# Gripping a leucine-flanked loop on a HEPN domain-containing protein

How does a small protein hold a surface that mixes greasy side chains with exposed backbone? The first calls for close hydrophobic packing, the second for well-placed hydrogen bonds. Our target, a HEPN domain-containing protein from the TACK group, presents both to a 77-residue minibinder. Every structure and binding effect described here is computed, not measured.

Target sequence: MNSRKSQILLNEAKRDAEIGNFNKAASALYFCVRKELECVLLKLGLKIPRRDDKLANTLKHLGYPEESQKLLRLYELRKKADYSDESVSAIEVNEAVGIVETILEALKNIQSDT

Starting binder: GPKIDLSEEQLKAMEERVEAIFDAAEKYGIPDEEVVEIVANLLKDVEPEQVFPILLKAMKKGHPKLAAKVLNSMFFN

Backbone model:
């Protein structure tokens, strides 16, 4: 079971995607995964890196190099949503939903193995 | 600097060595900072992809505090 906050963010992102709010959806999807990763690190007694590249490296070091690259992709989509002149597309949100589901499964596996 | 990938036999030996160091340190009351320095130096040239499983296994074997301190010292300072 993912944290309550991560599940709330995931549900909000899916609702925003349904009504065409793709920028909001992309941002919520990123923070869903970031919150869950932070919770996992806290449960392990580990400090939480402030930088996104260090968070992604942590996921790689935990045995999930593909998911680490996918986290960086989510971060790029969040930056596009929040700071660029272009909007995130429906296709990109659909990609991001799949990425989130993959990373959340990896995080569940980390918790069950420790 | 270059990191070393341990073989399967070396990895098992390192896991057992780290567990034994933590067991001895807790039994004899060795200060955590000394234990952390010893284990971090032991693992300093090992690929992070192998350091994390070694220390996560030590967590499962009853050393969650010491293993987390080593990881924090090596990767989250």

From binder helix 3, Pro48 and Phe52 meet target His61, Leu56 and Met59 cover target Leu44, and Lys60 reaches target Asp113. Ala68, Leu71 and Asn72 on helix 4, with Phe76 just beyond, line the target's Gly45 to Pro49 loop. This binder is our first working design.

## Round 1

Problem: Classify leucine in place of Phe22 plus tyrosine in place of Phe75: enhancing, neutral or detrimental?

Solution: Enhancing, by prediction, and both carry forward. Position 22 makes no steady target contact, and Tyr75 gives up phenylalanine's faint brush with target His61. The contacts do not explain the gain.

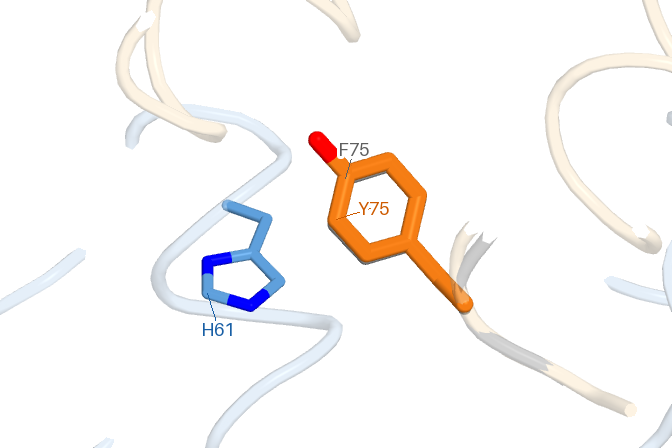
Tyrosine in place of Phe75 near target His61, with the old side chain gray, the new one orange and the target blue. Only one of the repeated predictions is pictured each time, with dashes for its possible hydrogen bonds; some don't hold up in repeat predictions, and the text doesn't count them.

## Round 2

Problem: What does tyrosine in place of both Met59 and Asn72 do to binding?

Solution: It greatly weakens predicted binding, so the working design stands. No reliable pose emerges. Asn72 normally hydrogen-bonds to the backbone of target Gly45 and Lys47, which a bulky ring probably cannot mimic, though replacing Met59 beside target Leu44 may also hurt.

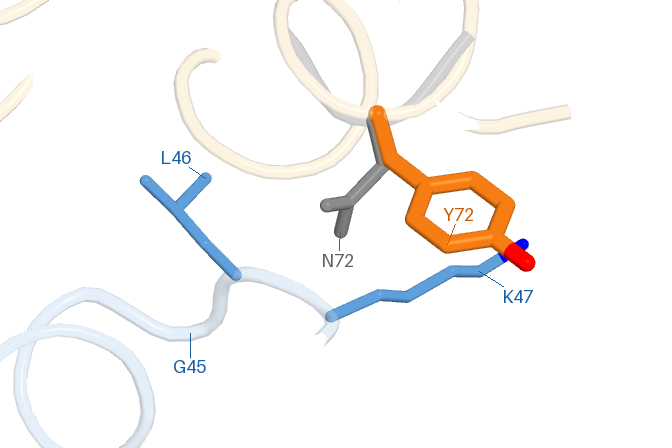
Tyrosine in place of Asn72, overlaid on the earlier pose beside target Gly45, Leu46 and Lys47.

## Round 3

Problem: Is it an upgrade to put lysine in place of Ala13, glutamine in place of Met59, phenylalanine in place of Tyr75 and methionine in place of Phe76?

Solution: No, a predicted sidegrade, and it is not adopted. Gln59 bonds to the backbone of target Leu44, and Phe75 rests against target His61. However, Met76 loses target Lys47 and Leu56 loses target Leu44, so gains and losses may cancel.

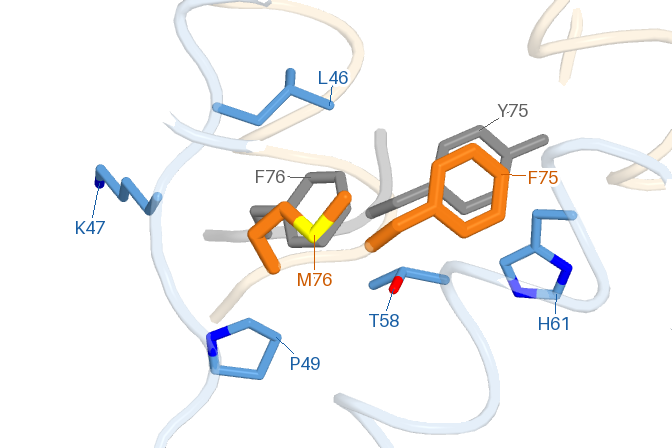
Methionine in place of Phe76 and phenylalanine in place of Tyr75, with target Leu46, Lys47, Pro49, Thr58 and His61.

## Round 4

Problem: Do proline in place of Glu8, alanine in place of Asp23 and arginine in place of Met59 bring stronger binding than the working design's?

Solution: Yes, stronger binding is predicted, and all three stay. Arg59 retains methionine's packing against target Leu44 and adds a hydrogen bond to the backbone of target Lys43. Its long stem and polar tip plausibly suit this mixed surface, although the two helix 1 mutations, outside the interface, may contribute.

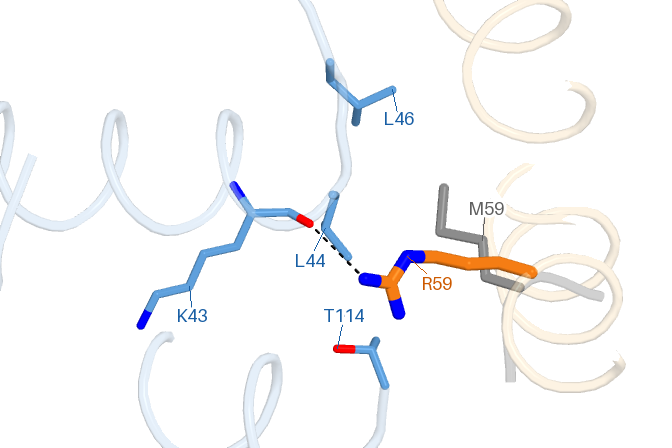
Arginine in place of Met59, with target Lys43, Leu44, Leu46 and Thr114.

## Round 5

Problem: Would you keep or drop valine in place of Glu19 with glutamate in place of Lys57?

Solution: Drop it; predicted binding suffers. Neither position steadily touches the target before or after, so the contacts offer no explanation. Altered charge on the binder is one possibility.

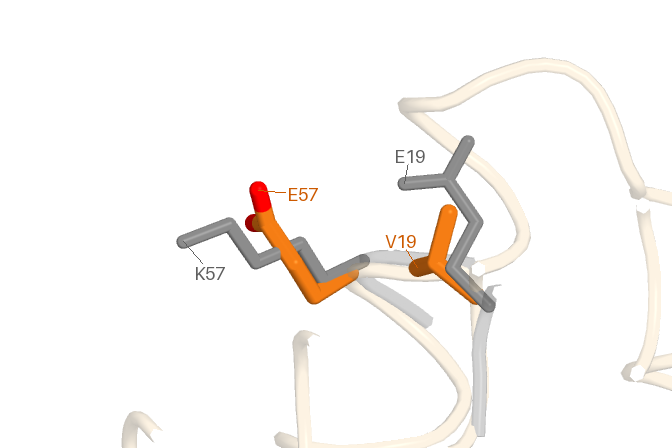
Valine in place of Glu19 and glutamate in place of Lys57.

## Round 6

Problem: What would you expect from lysine in place of both Glu9 and Tyr28?

Solution: Expect roughly unchanged binding, with neither mutation retained. Both sit on helix 1, off the interface, where extra positive charge seems tolerated.

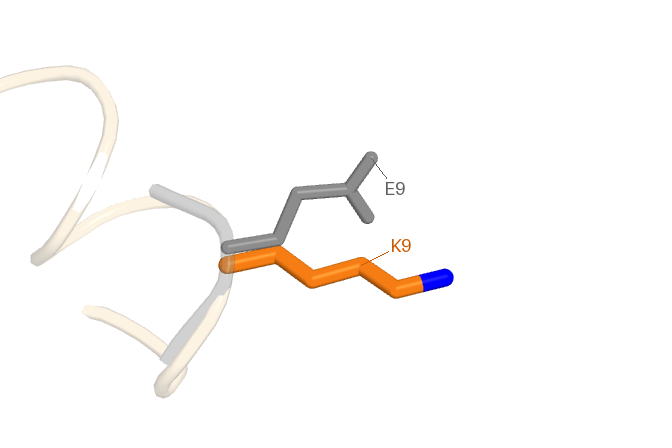
Lysine in place of Glu9.

## Round 7

Problem: Is phenylalanine in place of both Ala68 and Leu71 enhancing, neutral or detrimental?

Solution: Strongly detrimental in the prediction, so both are discarded. Little Ala68 normally fits against target Gly45, and Leu71 against target Leu46. Two large rings probably crowd this close approach, but the variant cannot be placed with confidence.

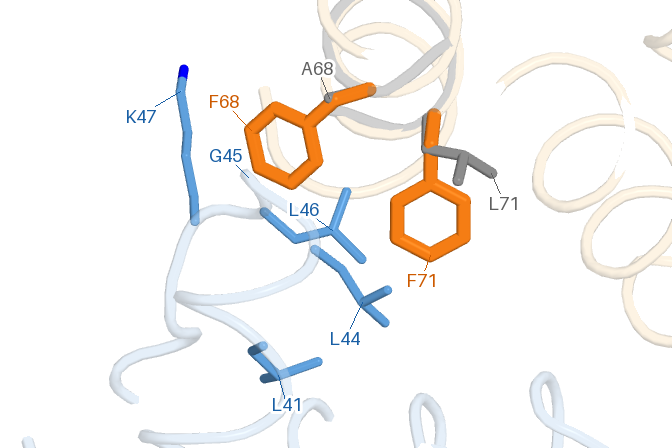
Phenylalanine in place of Ala68 and Leu71, overlaid on the earlier pose near target Leu44, Gly45 and Leu46.

## Round 8

Problem: What does lysine in place of Glu9 and Tyr28, plus aspartate in place of Glu37, do to binding?

Solution: Nothing notable; modelled binding holds steady and the working design stays. The added mutation shortens a helix 2 side chain while preserving its charge, and none of the three engages the target.

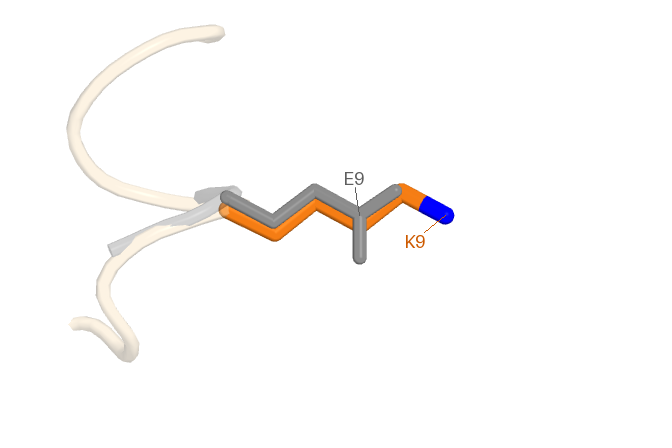
Lysine in place of Glu9.

## Round 9

Problem: Are valine in place of Glu19, lysine in place of Tyr28 and valine in place of Ile38 an upgrade?

Solution: No, a computed sidegrade, which is set aside. All three lack steady target contacts. Since Val19 is tolerated here, suspicion for round 5 shifts toward Glu57, without proof.

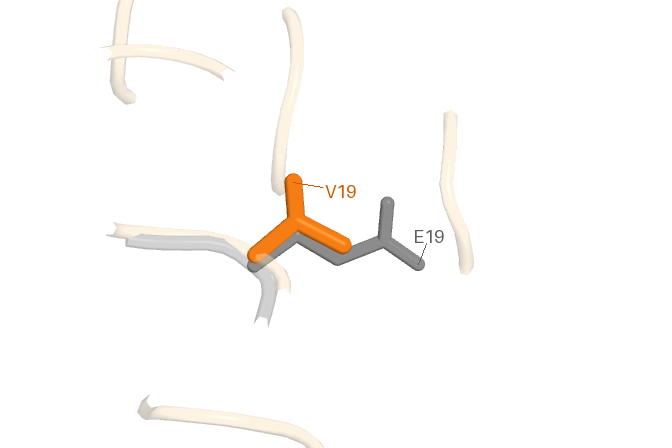
Valine in place of Glu19.

## Round 10

Problem: Do phenylalanine in place of Asp45, serine in place of Glu47 and methionine in place of Leu71 bring stronger binding?

Solution: No, predicted binding weakens sharply, and none is kept. Met71 still meets target Leu46, but binder Glu49 loses its packing against target His61. The two loop mutations make no steady target contact, yet they might disturb the start of helix 3. Flexible methionine may also fit less snugly than leucine.

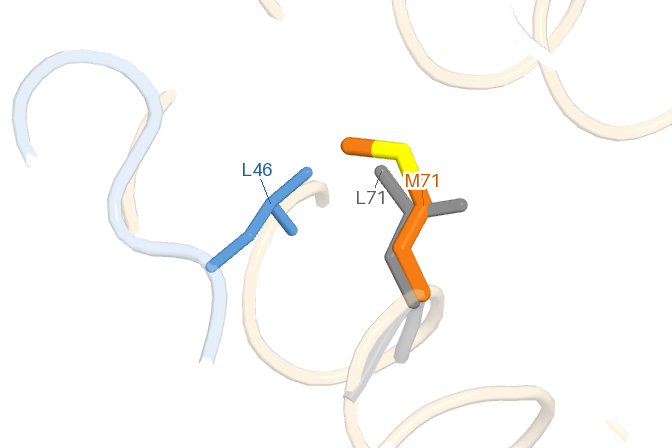
Methionine in place of Leu71, with target Leu46.

## Round 11

Problem: Would you keep or drop glycine in place of Phe52 with lysine in place of Arg59?

Solution: Drop it; modelled binding suffers badly. Glycine removes the ring covering target His61 and Leu62. It gains a backbone hydrogen bond to that histidine, and binder Pro53 finds new packing, but binder Pro48 and Glu49 both let go of the histidine. Lys59 still touches target Leu44 while missing the bond to target Lys43. Either mutation could be costly.

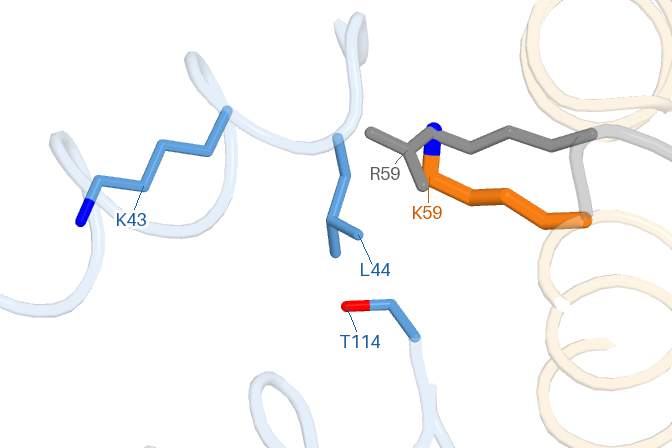
Lysine in place of Arg59, with target Lys43, Leu44 and Thr114.

## Round 12

Problem: What would you expect from aspartate in place of Pro48, arginine in place of Glu49 and valine in place of Ala68?

Solution: Expect much weaker binding; the working design remains. The variant has no dependable pose. Pro48 and Glu49 normally press against target His61, with Glu49 also hydrogen-bonding to it. Changing their charges may spoil that fit, while branched valine may crowd target Gly45.

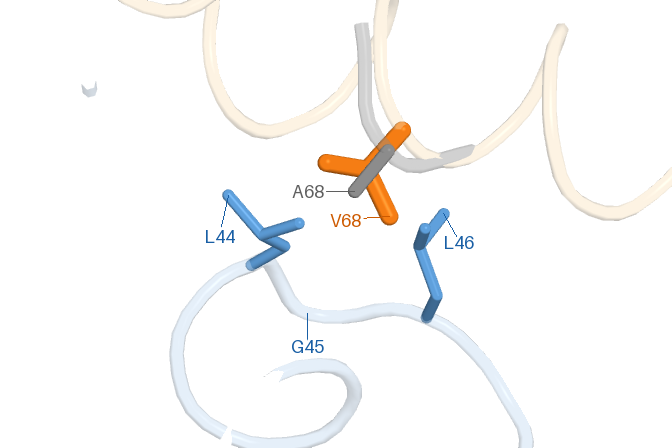
Valine in place of Ala68, with target Leu44, Gly45 and Leu46.

## Round 13

Problem: Classify valine in place of Glu19, glycine in place of Ala20, and lysine in place of both Tyr28 and Pro53: enhancing, neutral or detrimental?

Solution: Enhancing, as computed, and all four join the working design. None steadily contacts the target, and binder Glu49 even loses its hydrogen bond to target His61, so the contacts leave this unexplained. Removing a proline might steady helix 3, but that mutation is not isolated.

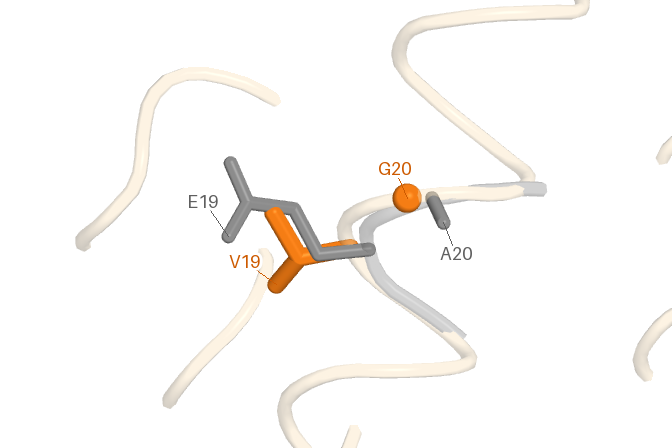
Valine in place of Glu19 and glycine in place of Ala20.

## Round 14

Problem: What do phenylalanine in place of Pro48, tryptophan in place of Arg59 and glutamine in place of Phe76 do to binding?

Solution: They severely weaken predicted binding and are dropped. No convincing complex appears. Polar glutamine is probably a poor substitute for the ring spanning target Leu46, Lys47, Pro49 and Thr58, and the new aromatics may fit badly beside target His61 and Leu44.

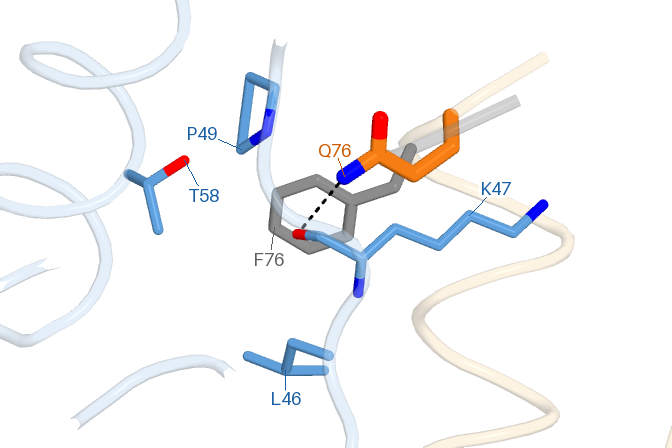
Glutamine in place of Phe76, with target Leu46, Lys47, Pro49 and Thr58.

## Round 15

Problem: Is it an upgrade to put arginine in place of Leu56, leucine in place of Lys60, valine in place of Asn72 and tryptophan in place of Phe76?

Solution: No, a steep predicted downgrade, and nothing carries forward. Four interface residues change together, leaving the pose uncertain. Leucine and valine side chains cannot form the hydrogen bonds that Lys60 and Asn72 make to the target backbone, which likely accounts for part of the loss.

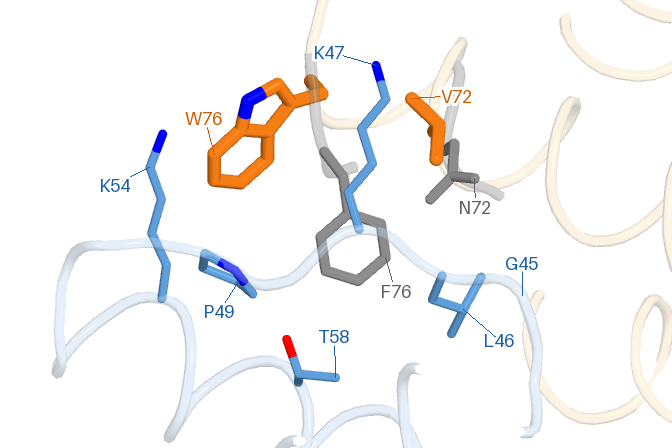
Tryptophan in place of Phe76 and valine in place of Asn72, overlaid on the earlier pose near target Gly45, Leu46, Lys47 and Pro49.

## Round 16

Problem: Do glutamate in place of Arg17 and glutamine in place of Arg59 bring stronger binding?

Solution: No, computed binding weakens greatly, so both arginines stay. Gln59 bonds to the backbone of target Leu44, giving up arginine's packing there and its bond to target Lys43. Binder Glu49 also slips off target His61. Glutamine seems tolerable replacing methionine in round 3, but may fall short of arginine. The charge reversal at position 17, off the interface, could matter too.

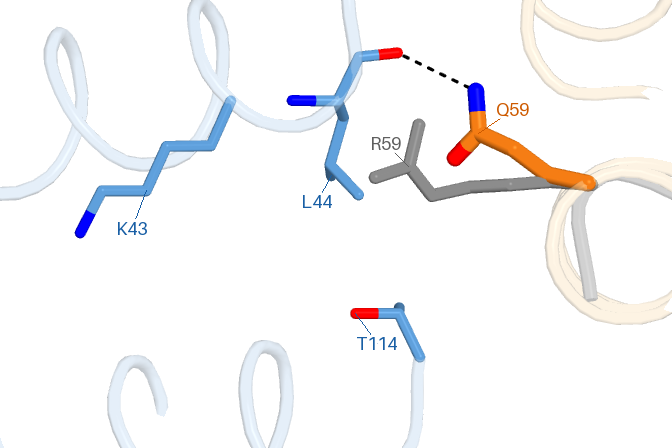
Glutamine in place of Arg59, with target Lys43, Leu44 and Thr114.

## Round 17

Problem: Would you keep or drop phenylalanine in place of Leu56, asparagine in place of Leu71 and isoleucine in place of Phe76?

Solution: Drop them; predicted binding suffers heavily. Without a trustworthy pose, we can only infer why. Leu71 and Phe76 both cover target Leu46, and a polar amide with a smaller side chain probably covers it poorly. Phe56 also adds bulk where leucine meets target Thr114.

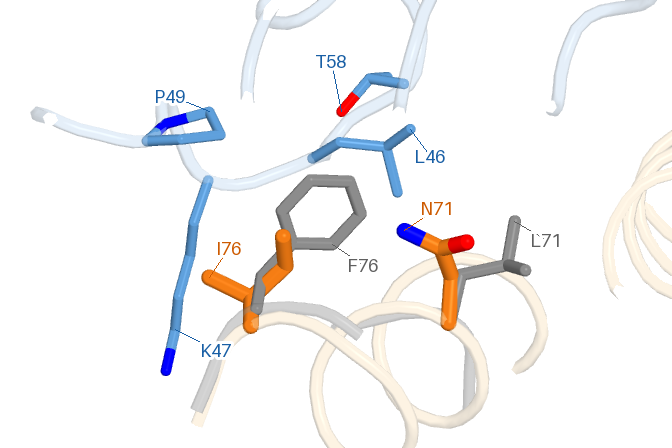
Isoleucine in place of Phe76 and asparagine in place of Leu71, overlaid on the earlier pose with target Leu46, Lys47, Pro49 and Thr58.

## Round 18

Problem: What would you expect from leucine in place of Glu49, valine in place of Phe52 and asparagine in place of Ala68?

Solution: Expect far weaker binding, leaving the working design unchanged. The variant's placement is unresolved. Valine probably lacks phenylalanine's reach across target His61 and Leu62, and asparagine may be too large beside target Gly45. Leucine could also upset Glu49's fit against target His61 and Gly63.

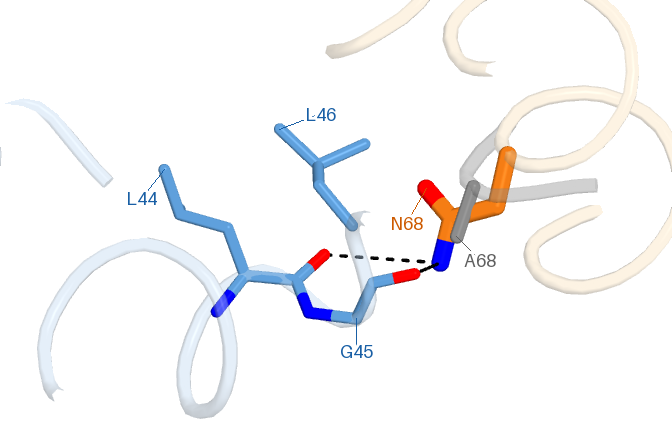
Asparagine in place of Ala68, with target Leu44, Gly45 and Leu46.

## Round 19

Problem: Classify glutamine in place of Arg59, methionine in place of Ala68 and leucine in place of Phe76: enhancing, neutral or detrimental?

Solution: Highly detrimental, by prediction, and none is adopted. Met68 spreads across target Leu44, Gly45 and Leu46, but Leu76 loses target Lys47 and Thr58, and Gln59 again misses target Lys43. Broader contact at position 68 apparently fails to compensate, and may itself strain the fit.

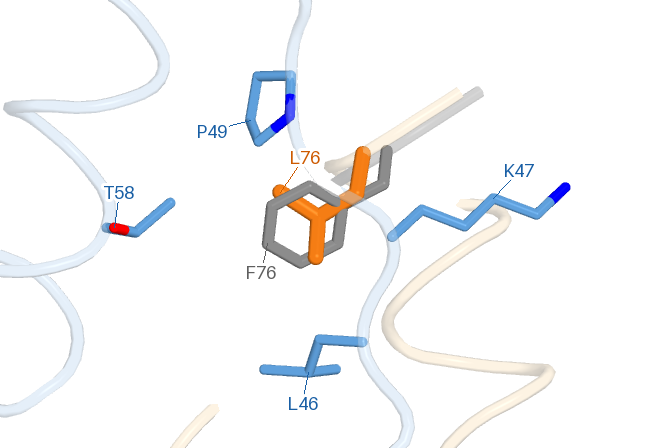
Leucine in place of Phe76, with target Leu46, Lys47, Pro49 and Thr58.

## What this target wants

The best design comes from round 13 and is predicted to bind far better than the start, with a confidently modelled interface. It carries Leu22 and Tyr75 from round 1, Pro8, Ala23 and Arg59 from round 4, and Val19, Gly20, Lys28 and Lys53 from round 13.

Final binder: GPKIDLSPEQLKAMEERVVGILAAAEKKGIPDEEVVEIVANLLKDVEPEQVFKILLKARKKGHPKLAAKVLNSMYFN

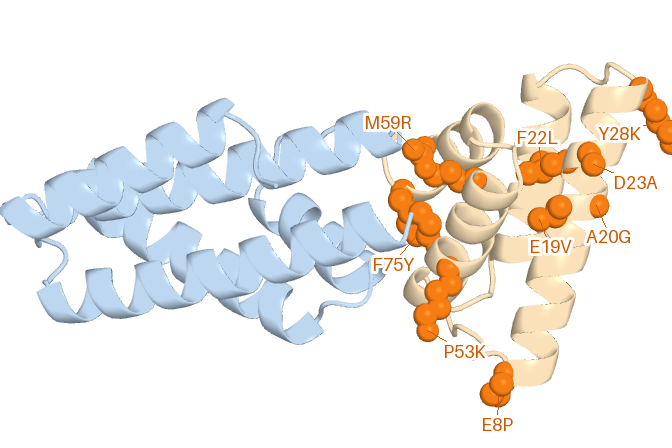
The final complex, with the target pale blue, the binder pale orange and side chains that differ from the start as orange spheres.

Along the target's loop, the predictions favor a small residue at binder position 68, a branched hydrophobic leucine at 71, a compact backbone-bonding amide at 72 and a phenyl ring at 76. Around target His61, they favor binder Pro48, Glu49 and aromatic Phe52. Further along helix 3, they favor Leu56 against target Thr114, and long side chains that both pack and donate hydrogen bonds: Arg59 to the backbone of target Lys43, and Lys60 to that of target Asp113.

The predictions disfavor variants that add bulk at binder position 68, replace Leu71 or Asn72, strip the ring from 52, or shorten Arg59. Replacing Phe76 never accompanies a gain, though methionine appears tolerated. Because every round combines mutations, these preferences remain inferences. Every predicted improvement preserves the main packing residues, apart from arginine in place of Met59, and includes mutations outside the interface, so the favored approach is to keep that grip intact while exploring the scaffold behind it.